# Mutating a nanobody against the ribonuclease P protein component

The starting design is a 118-residue nanobody directed at the ribonuclease P protein component from Pseudomonadota. All structures and binding effects here are model predictions, and experiments could show otherwise.

Target sequence: MPLATLKTRAEFLRVRGGSRSSSAGFTLECKPRPVSASTSAGRDGDVESSTAGRSAGPPRFGFTVTKKLGGAVRRNRIRRRLKAVVLVLAETHARRGYDYVLIARPAAFDQPFAALKNDLADAFHRVHHPRRAKRPPP

Starting nanobody: EVQLVESGGGLVQAGGSLRLSCAASGSTSDIKDRRWYRQAPGKQRELVASISSFGNIYYVDSVKGRFTISRDNAENTLYLQMNSLKPEDTAVYYCWDLADNYYDPEYWGQGTQVTVSS

Computed backbone of the complex, before any changes:
């Protein structure tokens, strides 16, 4: 049941520049983890397609809740709420082999949980189904 | 830049109906999340209803069954149909949009007053 998490500043920074989608309570960013030669090319003997998913590893999540969002009690509530909504949706919406960062926004503190959940479901969809080639400006 | 203009507010007796509109103009192609908020005197602004680009809809419990959020993407207009209005619905109603780009800007309308008399 525990959520796999990003642990280091370098892991968080690597996700920067990936796919992103903002919502009132958070911004979701994601990036695939780098594929090493041993991860992709070294699966000799494995015939299970699910083995590729296991080699990529579970989705991992980072939570950025900056001090500008308030004091420690407020930030801890925001972090708990974002972790809770991720736990509800990760199995069905997150992809193996991906790292995700949720960057908290002020509405995370008291936005109704159902609204946070709808927002995160939409955000997962957006980061994994980017719009077809963006329409050029008219 | 996106500009939001609300309309349709006014004074109505309890039990009555109003339909709010929010016209969006400017670079609207990036808008992905649209909402109605309200703020009663002396209270914090609260989320009333939202609709995402995927059609997911949220209502605060106090308005479920009475209010309906909808949109017309061709006209870039967001609506809130408010039926069975109650005095506690009295507030300034605000339209809110969130763009999906690198800057993720939020846009607010100026607000439209809804007053429900008993």
């Amino acid at each position: 049941m525990p959520l796999a998490t990003l642990k280091t500043r370098a892991e968080f920074l690597r996700v920067r520049g990936g796919s992103r989608s903002s919502s009132a309570g958070f911004t979701l960013e994601c990036k695939p983890r780098p594929v090493s030669a041993s991860t992709s090319a070294g699966r000799d003997g494995d015939v299970e397609s699910s083995t590729a998913g296991r080699s990529a590893g579970p989705p991992r999540f980072g939570f950025t809740v900056t001090k500008k969002l308030g004091g420690a009690v407020r930030r801890n509530r925001i972090r708990r709420r974002l972790k809770a909504v991720v736990l509800v949706l990760a199995e069905t919406h997150a992809r193996r082999g991906y790292d995700y960062v949720l960057i908290a926004r002020p509405a995370a503190f008291d936005q109704p949980f159902a609204a946070l959940k709808n927002d995160l479901a939409d955000a997962f969809h957006r980061v994994h189904h980017p719009r077809r080639a963006k329409r050029p400006p008219p | 830049e996106v500009q939001l203009v609300e309309s349709g507010g006014g004074l109505v007796q309890a039990g009555g109906s109003l339909r709010l509109s929010c016209a969006a103009s400017g670079s609207t192609s990036d808008i992905k999340d649209r909402r109605w908020y309200r703020q009663a005197p002396g209270k914090q602004r609260e989320l009333v209803a939202s609709i995402s680009s995927f059609g997911n809809i949220y209502y605060v419990d106090s308005v479920k069954g009475r209010f309906t959020i909808s949109r017309d993407n061709a006209e870039n207009t967001l609506y809130l149909q408010m039926n069975s209005l109650k005095p506690e619905d009295t507030a300034v109603y605000y339209c809110w949009d969130l763009a999906d780009n690198y800057y993720d800007p939020e846009y607010w309308g100026q607000g439209t007053q809804v007053t429900v008399s008993s």

Residues are numbered sequentially along each chain, without an antibody numbering scheme.

CDR1 and CDR2 lie along the target helix running through Ala114, Asp119, Asp122, His125 and Arg126. The binder's Arg35 pairs with Asp119, its Ser52 and Asn56 hydrogen-bond to Asp122, and its Phe54 and Tyr58 rest on the helix surface. CDR3 covers the target's Arg20 to Ala24 stretch, with binder Asp104 and Glu106 forming salt bridges to target Arg20 and Arg105, respectively.

## Variant 1

With p.Phe54Asn in CDR2, the binder is predicted to fall far behind the starting design. Phe54 lies against the target's Asp122, His125 and Arg126, whereas the asparagine variant cannot be placed reliably. A small polar amide is probably a poor substitute for the nonpolar surface covering this part of the helix.

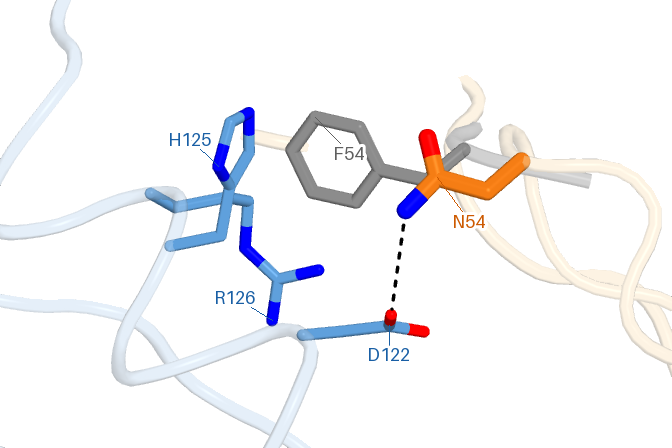
Close-up of p.Phe54Asn by target Asp122, His125 and Arg126, with the old side chain gray, the new one orange and target residues blue. Throughout, dashed lines are the polar contacts of just the one model drawn; the text goes by what most predictions agree on, which may be fewer bonds.

## Variant 2

Carrying p.Asp33Asn, p.Phe54Leu and p.Asn56Thr, the binder far outperforms the starting design in predicted binding. In CDR1, Asn33 removes a negative charge from beside the target's Asp119, plausibly relieving repulsion. In CDR2, Leu54 keeps nonpolar contact with target Asp122 and His125, while Thr56 gives up a hydrogen bond to Asp122 and settles against Asn118. Binder Lys32 loses its hold on target Ser22. No single mutation can be credited, and all three carry forward as the current lead.

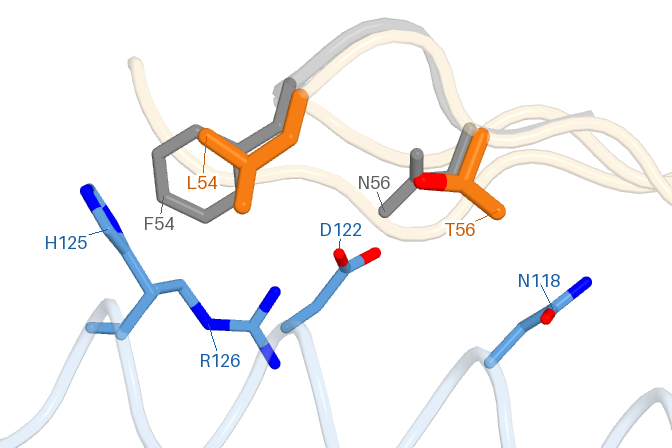
Close-up of p.Phe54Leu and p.Asn56Thr with target Asn118, Asp122, His125 and Arg126.

## Variant 3

For p.Asp30Thr, p.Ser52Gly and p.Tyr58Ser, the computed outcome against the current lead is a large loss. The variant has no dependable binding position. It removes Asp30's salt bridge to target Arg132, Ser52's hydrogen bond to Asp122, and the Tyr58 ring that covers Pro112, Ala114 and Ala115. Any of these losses could be responsible.

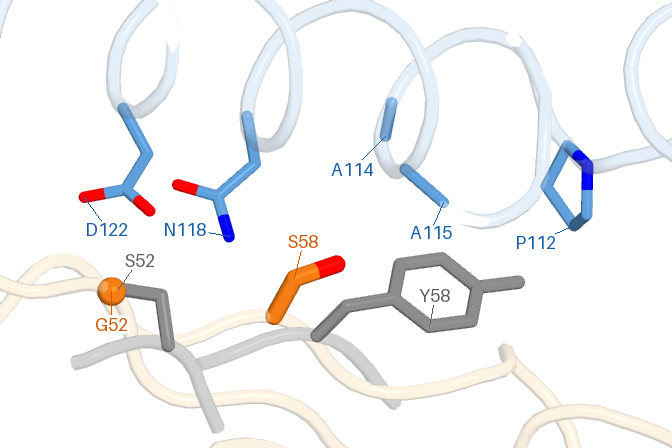
Close-up of p.Tyr58Ser and p.Ser52Gly with target Pro112, Ala114, Ala115, Asn118 and Asp122.

## Variant 4

Our model estimates that p.Ile31Ser, p.Ser53Arg and p.Asp100Trp sharply diminish binding. In the lead, Ile31 and Ser53 only graze the target's Arg126, while CDR3's Asp100 pairs with Lys134. The variant's placement is uncertain, but adding a positive charge near Arg126 and replacing an acid with a bulky ring both seem ill suited to this basic surface.

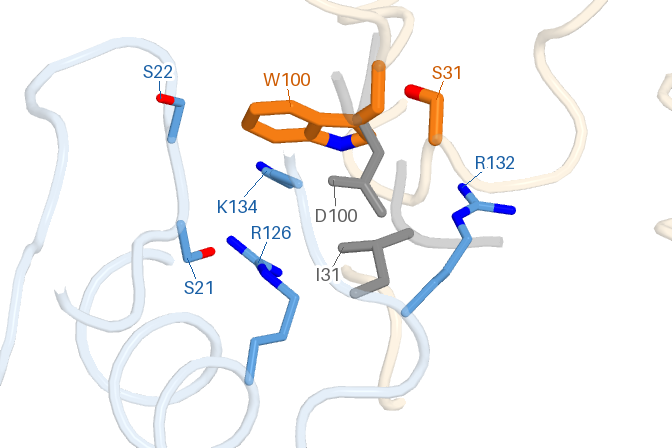
Close-up of p.Asp100Trp and p.Ile31Ser, laid onto the earlier design's pose, with target Ser22, Arg126, Arg132 and Lys134.

## Variant 5

The short version for p.Asp30Ser, p.Leu98Ile and p.Glu106Asp: much worse predicted binding. Ser30 drops the salt bridge to target Arg132. In CDR3, Ile98 still meets Ser22 and Ser23, and Asp106 still pairs with Arg105. However, the binder shifts, and its Asp104 lets go of target Arg20 and Ser22. The shorter acid at 106 may pull the loop out of place, or the missing charge at 30 may loosen the fit.

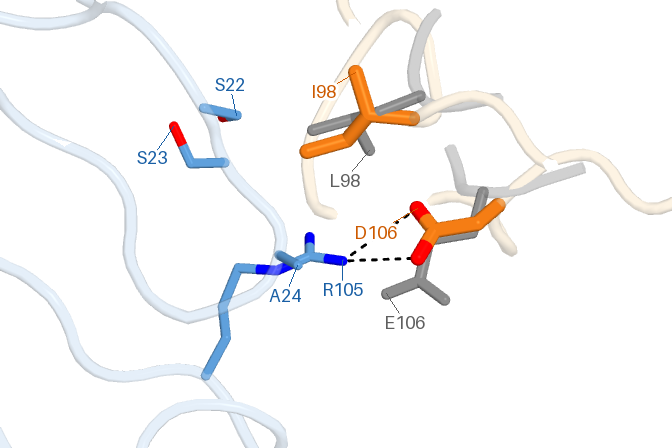
Close-up of p.Leu98Ile and p.Glu106Asp with target Ser22, Ser23, Ala24 and Arg105.

## Variant 6

As long as p.Ser52Arg is included, the binder is expected to trail the current lead badly. Ser52 in CDR2 hydrogen-bonds to the target's Asp122. Arginine could in principle pair with that acid, yet no credible complex emerges. The likely problem is room, since the position sits close against the helix.

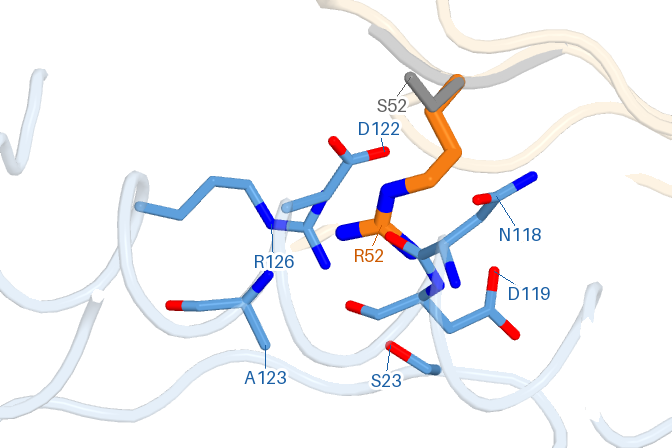
Close-up of p.Ser52Arg, laid onto the earlier design's pose, with target Asn118, Asp119, Asp122 and Arg126.

## Variant 7

A binder carrying p.Ser29Thr, p.Thr56Tyr and p.Asp100Thr roughly matches the current lead in modelled binding. Position 29 loses only a glancing contact with target Arg132, and Tyr56 extends from Asn118 to Ala121. Thr100 trades the Lys134 salt bridge for a hydrogen bond and close contact with Arg126. Binder Tyr102 and Asp104 also gain hydrogen bonds, to target Arg20 and Thr27 respectively. Gains and losses may cancel, and the lead stays unchanged.

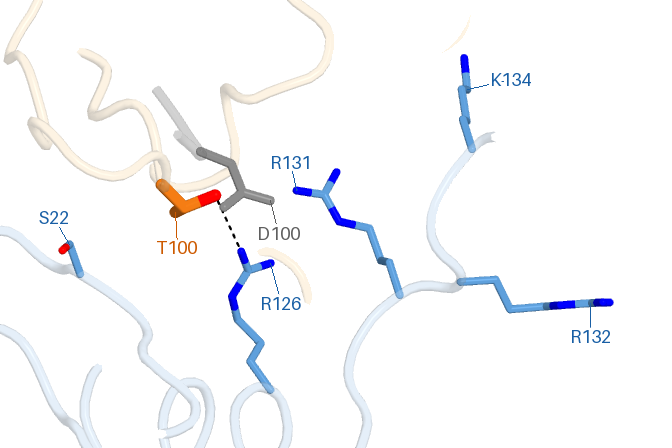
Close-up of p.Asp100Thr with target Ser22, Arg126, Arg132 and Lys134.

## Variant 8

The predicted outcome for p.Ser52Arg, p.Tyr103Phe and p.Asp104Ile, relative to the current lead, is a heavy loss. No reliable arrangement is found. In CDR3, Tyr103 normally touches target Pro137, and Asp104 makes polar bonds to Arg20 and Ser22 that isoleucine cannot. Because Arg52 is highly damaging by itself, the result says little about either CDR3 mutation.

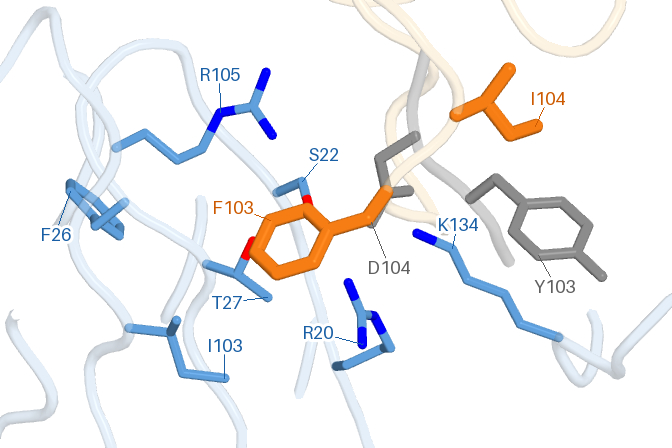
Close-up of p.Tyr103Phe and p.Asp104Ile, laid onto the earlier design's pose, with target Arg20, Ser22, Thr27 and Arg105.

## Variant 9

The model estimates that p.Tyr58Phe, p.Tyr102Leu and p.Glu106Trp greatly weaken binding. Phe58 keeps the ring that lies over target Pro112, Ala114 and Ala115, dropping only the hydroxyl. Leu102 removes an aromatic partner for Pro136, and Trp106 cannot form the salt bridge to Arg105. That last change looks the harshest chemically, but without a trustworthy structure the cause remains open.

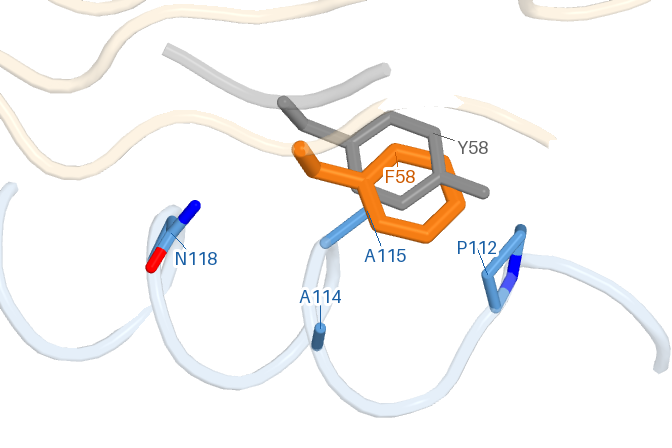
Close-up of p.Tyr58Phe with target Pro112, Ala114, Ala115 and Asn118.

## Variant 10

In brief, for p.Ser53Glu, p.Trp96Tyr and p.Asp104Gln: likely worse binding, by prediction. Glu53 gains a salt bridge to target Arg126, and Tyr96 stays against Ala24. Neutral Gln104 gives up the bonds to Arg20 and Ser22 and merely brushes Arg105. That loss, perhaps together with the smaller ring at 96, may outweigh the new charge pair.

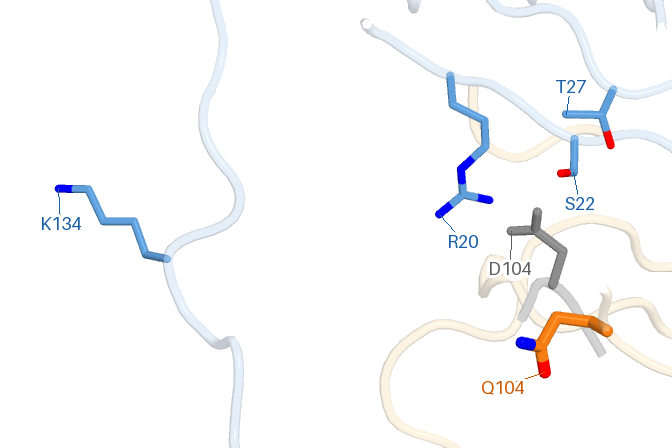
Close-up of p.Asp104Gln with target Arg20, Ser22, Thr27 and Lys134.

## Variant 11

With p.Leu98Ile alone, the binder is predicted to outbind the current lead. Leu98 in CDR3 sits against the target's Ser22 and Ser23. Isoleucine keeps that contact and also reaches Arg105, so its different branching appears to fit the space better. This suggests that variant 5 suffers from its other mutations or their combination. Ile98 joins the lead.

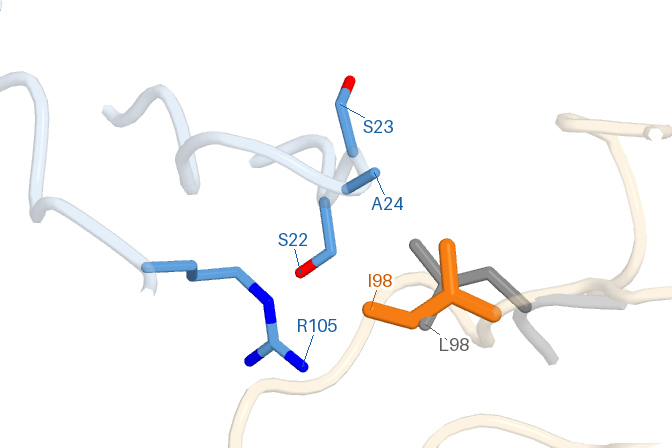
Close-up of p.Leu98Ile with target Ser22, Ser23, Ala24 and Arg105.

## Variant 12

Carrying p.Ser52Arg, the updated binder falls far short of the current lead in computed binding. Ser52 now nestles against the target's Asp122, and arginine again leaves the complex without a convincing geometry. The repeat supports the inference that this site has little room, even for a complementary charge.

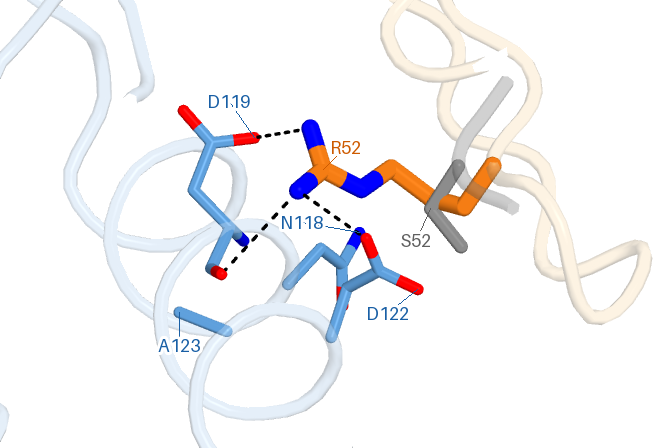
Close-up of p.Ser52Arg with target Asn118, Asp119, Asp122 and Ala123.

## Variant 13

For p.Lys32Leu, p.Ser53Asp and p.Ala99Ile, the modelled outcome against the current lead is a gain. Leu32 stays against target Arg126 without lysine's like charge and hydrogen-bonds to it through the backbone. Asp53 exchanges a hydrogen bond to Asp122 for a salt bridge to Arg126, while Ile99 makes no lasting target contact.

Nearby, binder Asn33 gains a hydrogen bond to target Asp119, and Ser52 and Thr56 gain them to Asp122, although those from Leu54 to Asp122 and Asp100 to Ser22 disappear. Better charge matching around Arg126 is a plausible explanation, though no mutation is isolated. All three enter the lead.

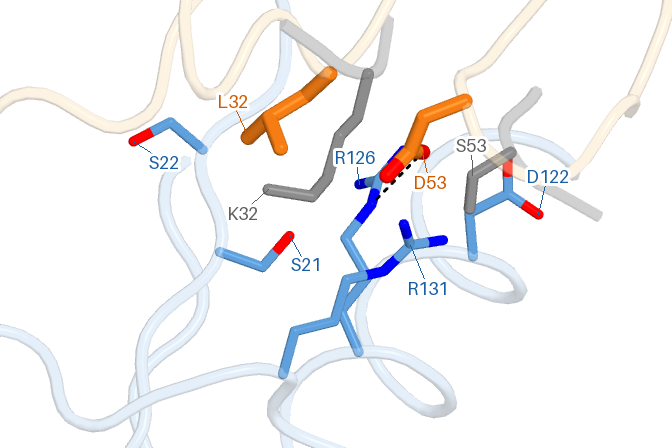
Close-up of p.Lys32Leu and p.Ser53Asp with target Ser22, Asp122, Arg126 and Arg131.

## Variant 14

Our model estimates that p.Leu32Tyr, p.Asn101Glu and p.Pro105Ala reduce binding substantially. Tyr32 keeps the Arg126 contacts and adds a hydrogen bond to the target's Ser22 backbone, while Glu101 bonds to Arg20 through its own backbone. Ala105 loses proline's contact with target Arg105. Binder Asp100 and Tyr102 release Arg20 as Asp104 takes it up. The contacts do not readily explain so large a drop, though removing proline may loosen CDR3.

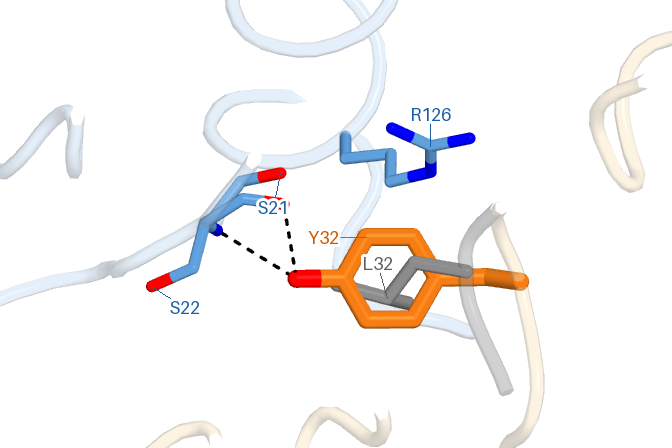
Close-up of p.Leu32Tyr with target Ser21, Ser22 and Arg126.

## Variant 15

The short version for p.Asp30Ile, p.Arg35Ile and p.Ser52Asp: far weaker expected binding. The model cannot seat this variant with any certainty. Isoleucines cannot reproduce Asp30's salt bridge to target Arg132 or Arg35's bonds to Gln111 and Asp119. Asp52 also puts a negative charge where serine hydrogen-bonds to Asp122, which probably adds repulsion.

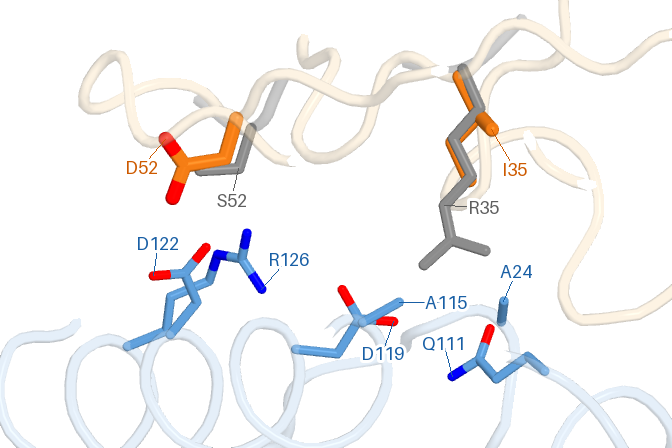
Close-up of p.Arg35Ile and p.Ser52Asp, laid onto the earlier design's pose, with target Gln111, Asp119, Asp122 and Arg126.

## Variant 16

When p.Leu54Pro, p.Tyr102Asp and p.Tyr103Asp are included, the binder is predicted to lag far behind the current lead. Pro54 loses target His125 and only skims Asp122. The two tyrosines together cover target Arg20 and Pro136 to Pro138, whereas Asp102 just grazes Arg20 and Asp103 has no stable partner. Binder Asp100 also loses its salt bridge to Arg20. Small acids seem unable to replace rings against prolines, even with basic residues nearby.

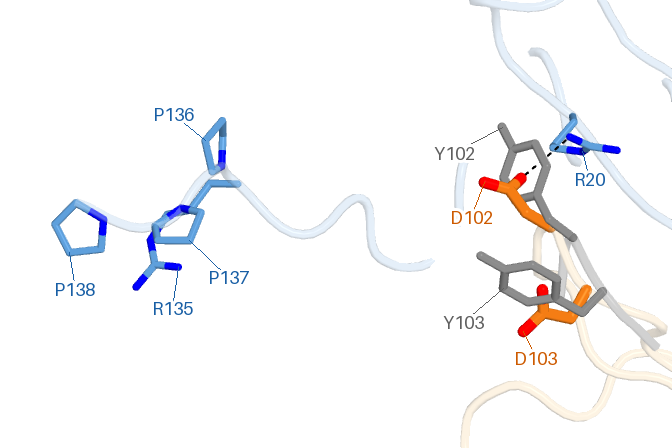
Close-up of p.Tyr102Asp and p.Tyr103Asp with target Arg20, Arg135, Pro136, Pro137 and Pro138.

## The resulting design

Variant 13 is the best overall, with a confidently modelled interface and far better predicted binding than the start. It carries p.Lys32Leu, p.Asp33Asn, p.Ser53Asp, p.Phe54Leu, p.Asn56Thr, p.Leu98Ile and p.Ala99Ile.

Final nanobody: EVQLVESGGGLVQAGGSLRLSCAASGSTSDILNRRWYRQAPGKQRELVASISDLGTIYYVDSVKGRFTISRDNAENTLYLQMNSLKPEDTAVYYCWDIIDNYYDPEYWGQGTQVTVSS

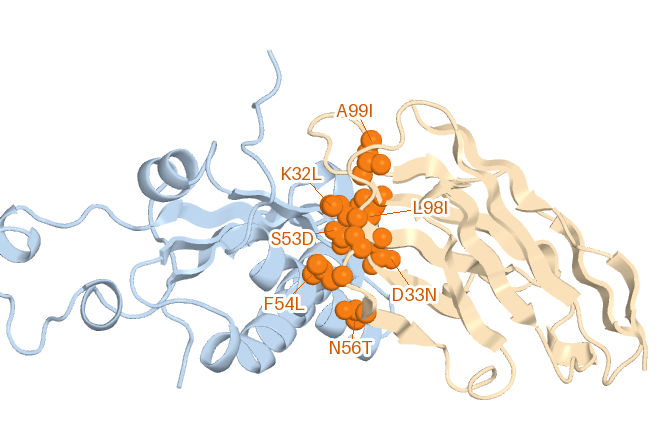
The whole final complex, with the target pale blue, the binder pale orange and side chains that differ from the start as orange spheres.

## What the target wants from a binder

Along the target helix, the predictions favor a small hydroxyl at binder position 52 facing Asp122 and a nonpolar side chain such as leucine at 54 over His125. In CDR3 they favor isoleucine at 98 against target Ser22 and Ser23. These positions have support from single mutations.

The remaining preferences rest on grouped mutations and modelled contacts. Target Asp119 appears to suit Arg35 and a neutral Asn33, while target Arg126 suits Asp53 and an uncharged Leu32. Binder acids at 30, 100 and 106 meet the target's Arg132, Arg20 and Lys134, and Arg105, although the one at 100 may be replaceable. Tyrosines at 58, 102 and 103 cover proline-containing patches, and the binder's Pro105 rests against target Arg105.

The predictions argue against arginine at 52 and asparagine at 54 and, less directly, against placing like charges together or stripping the rings from the target's prolines. An added salt bridge or hydrogen bond does not ensure better predicted binding when established contacts are lost along with it.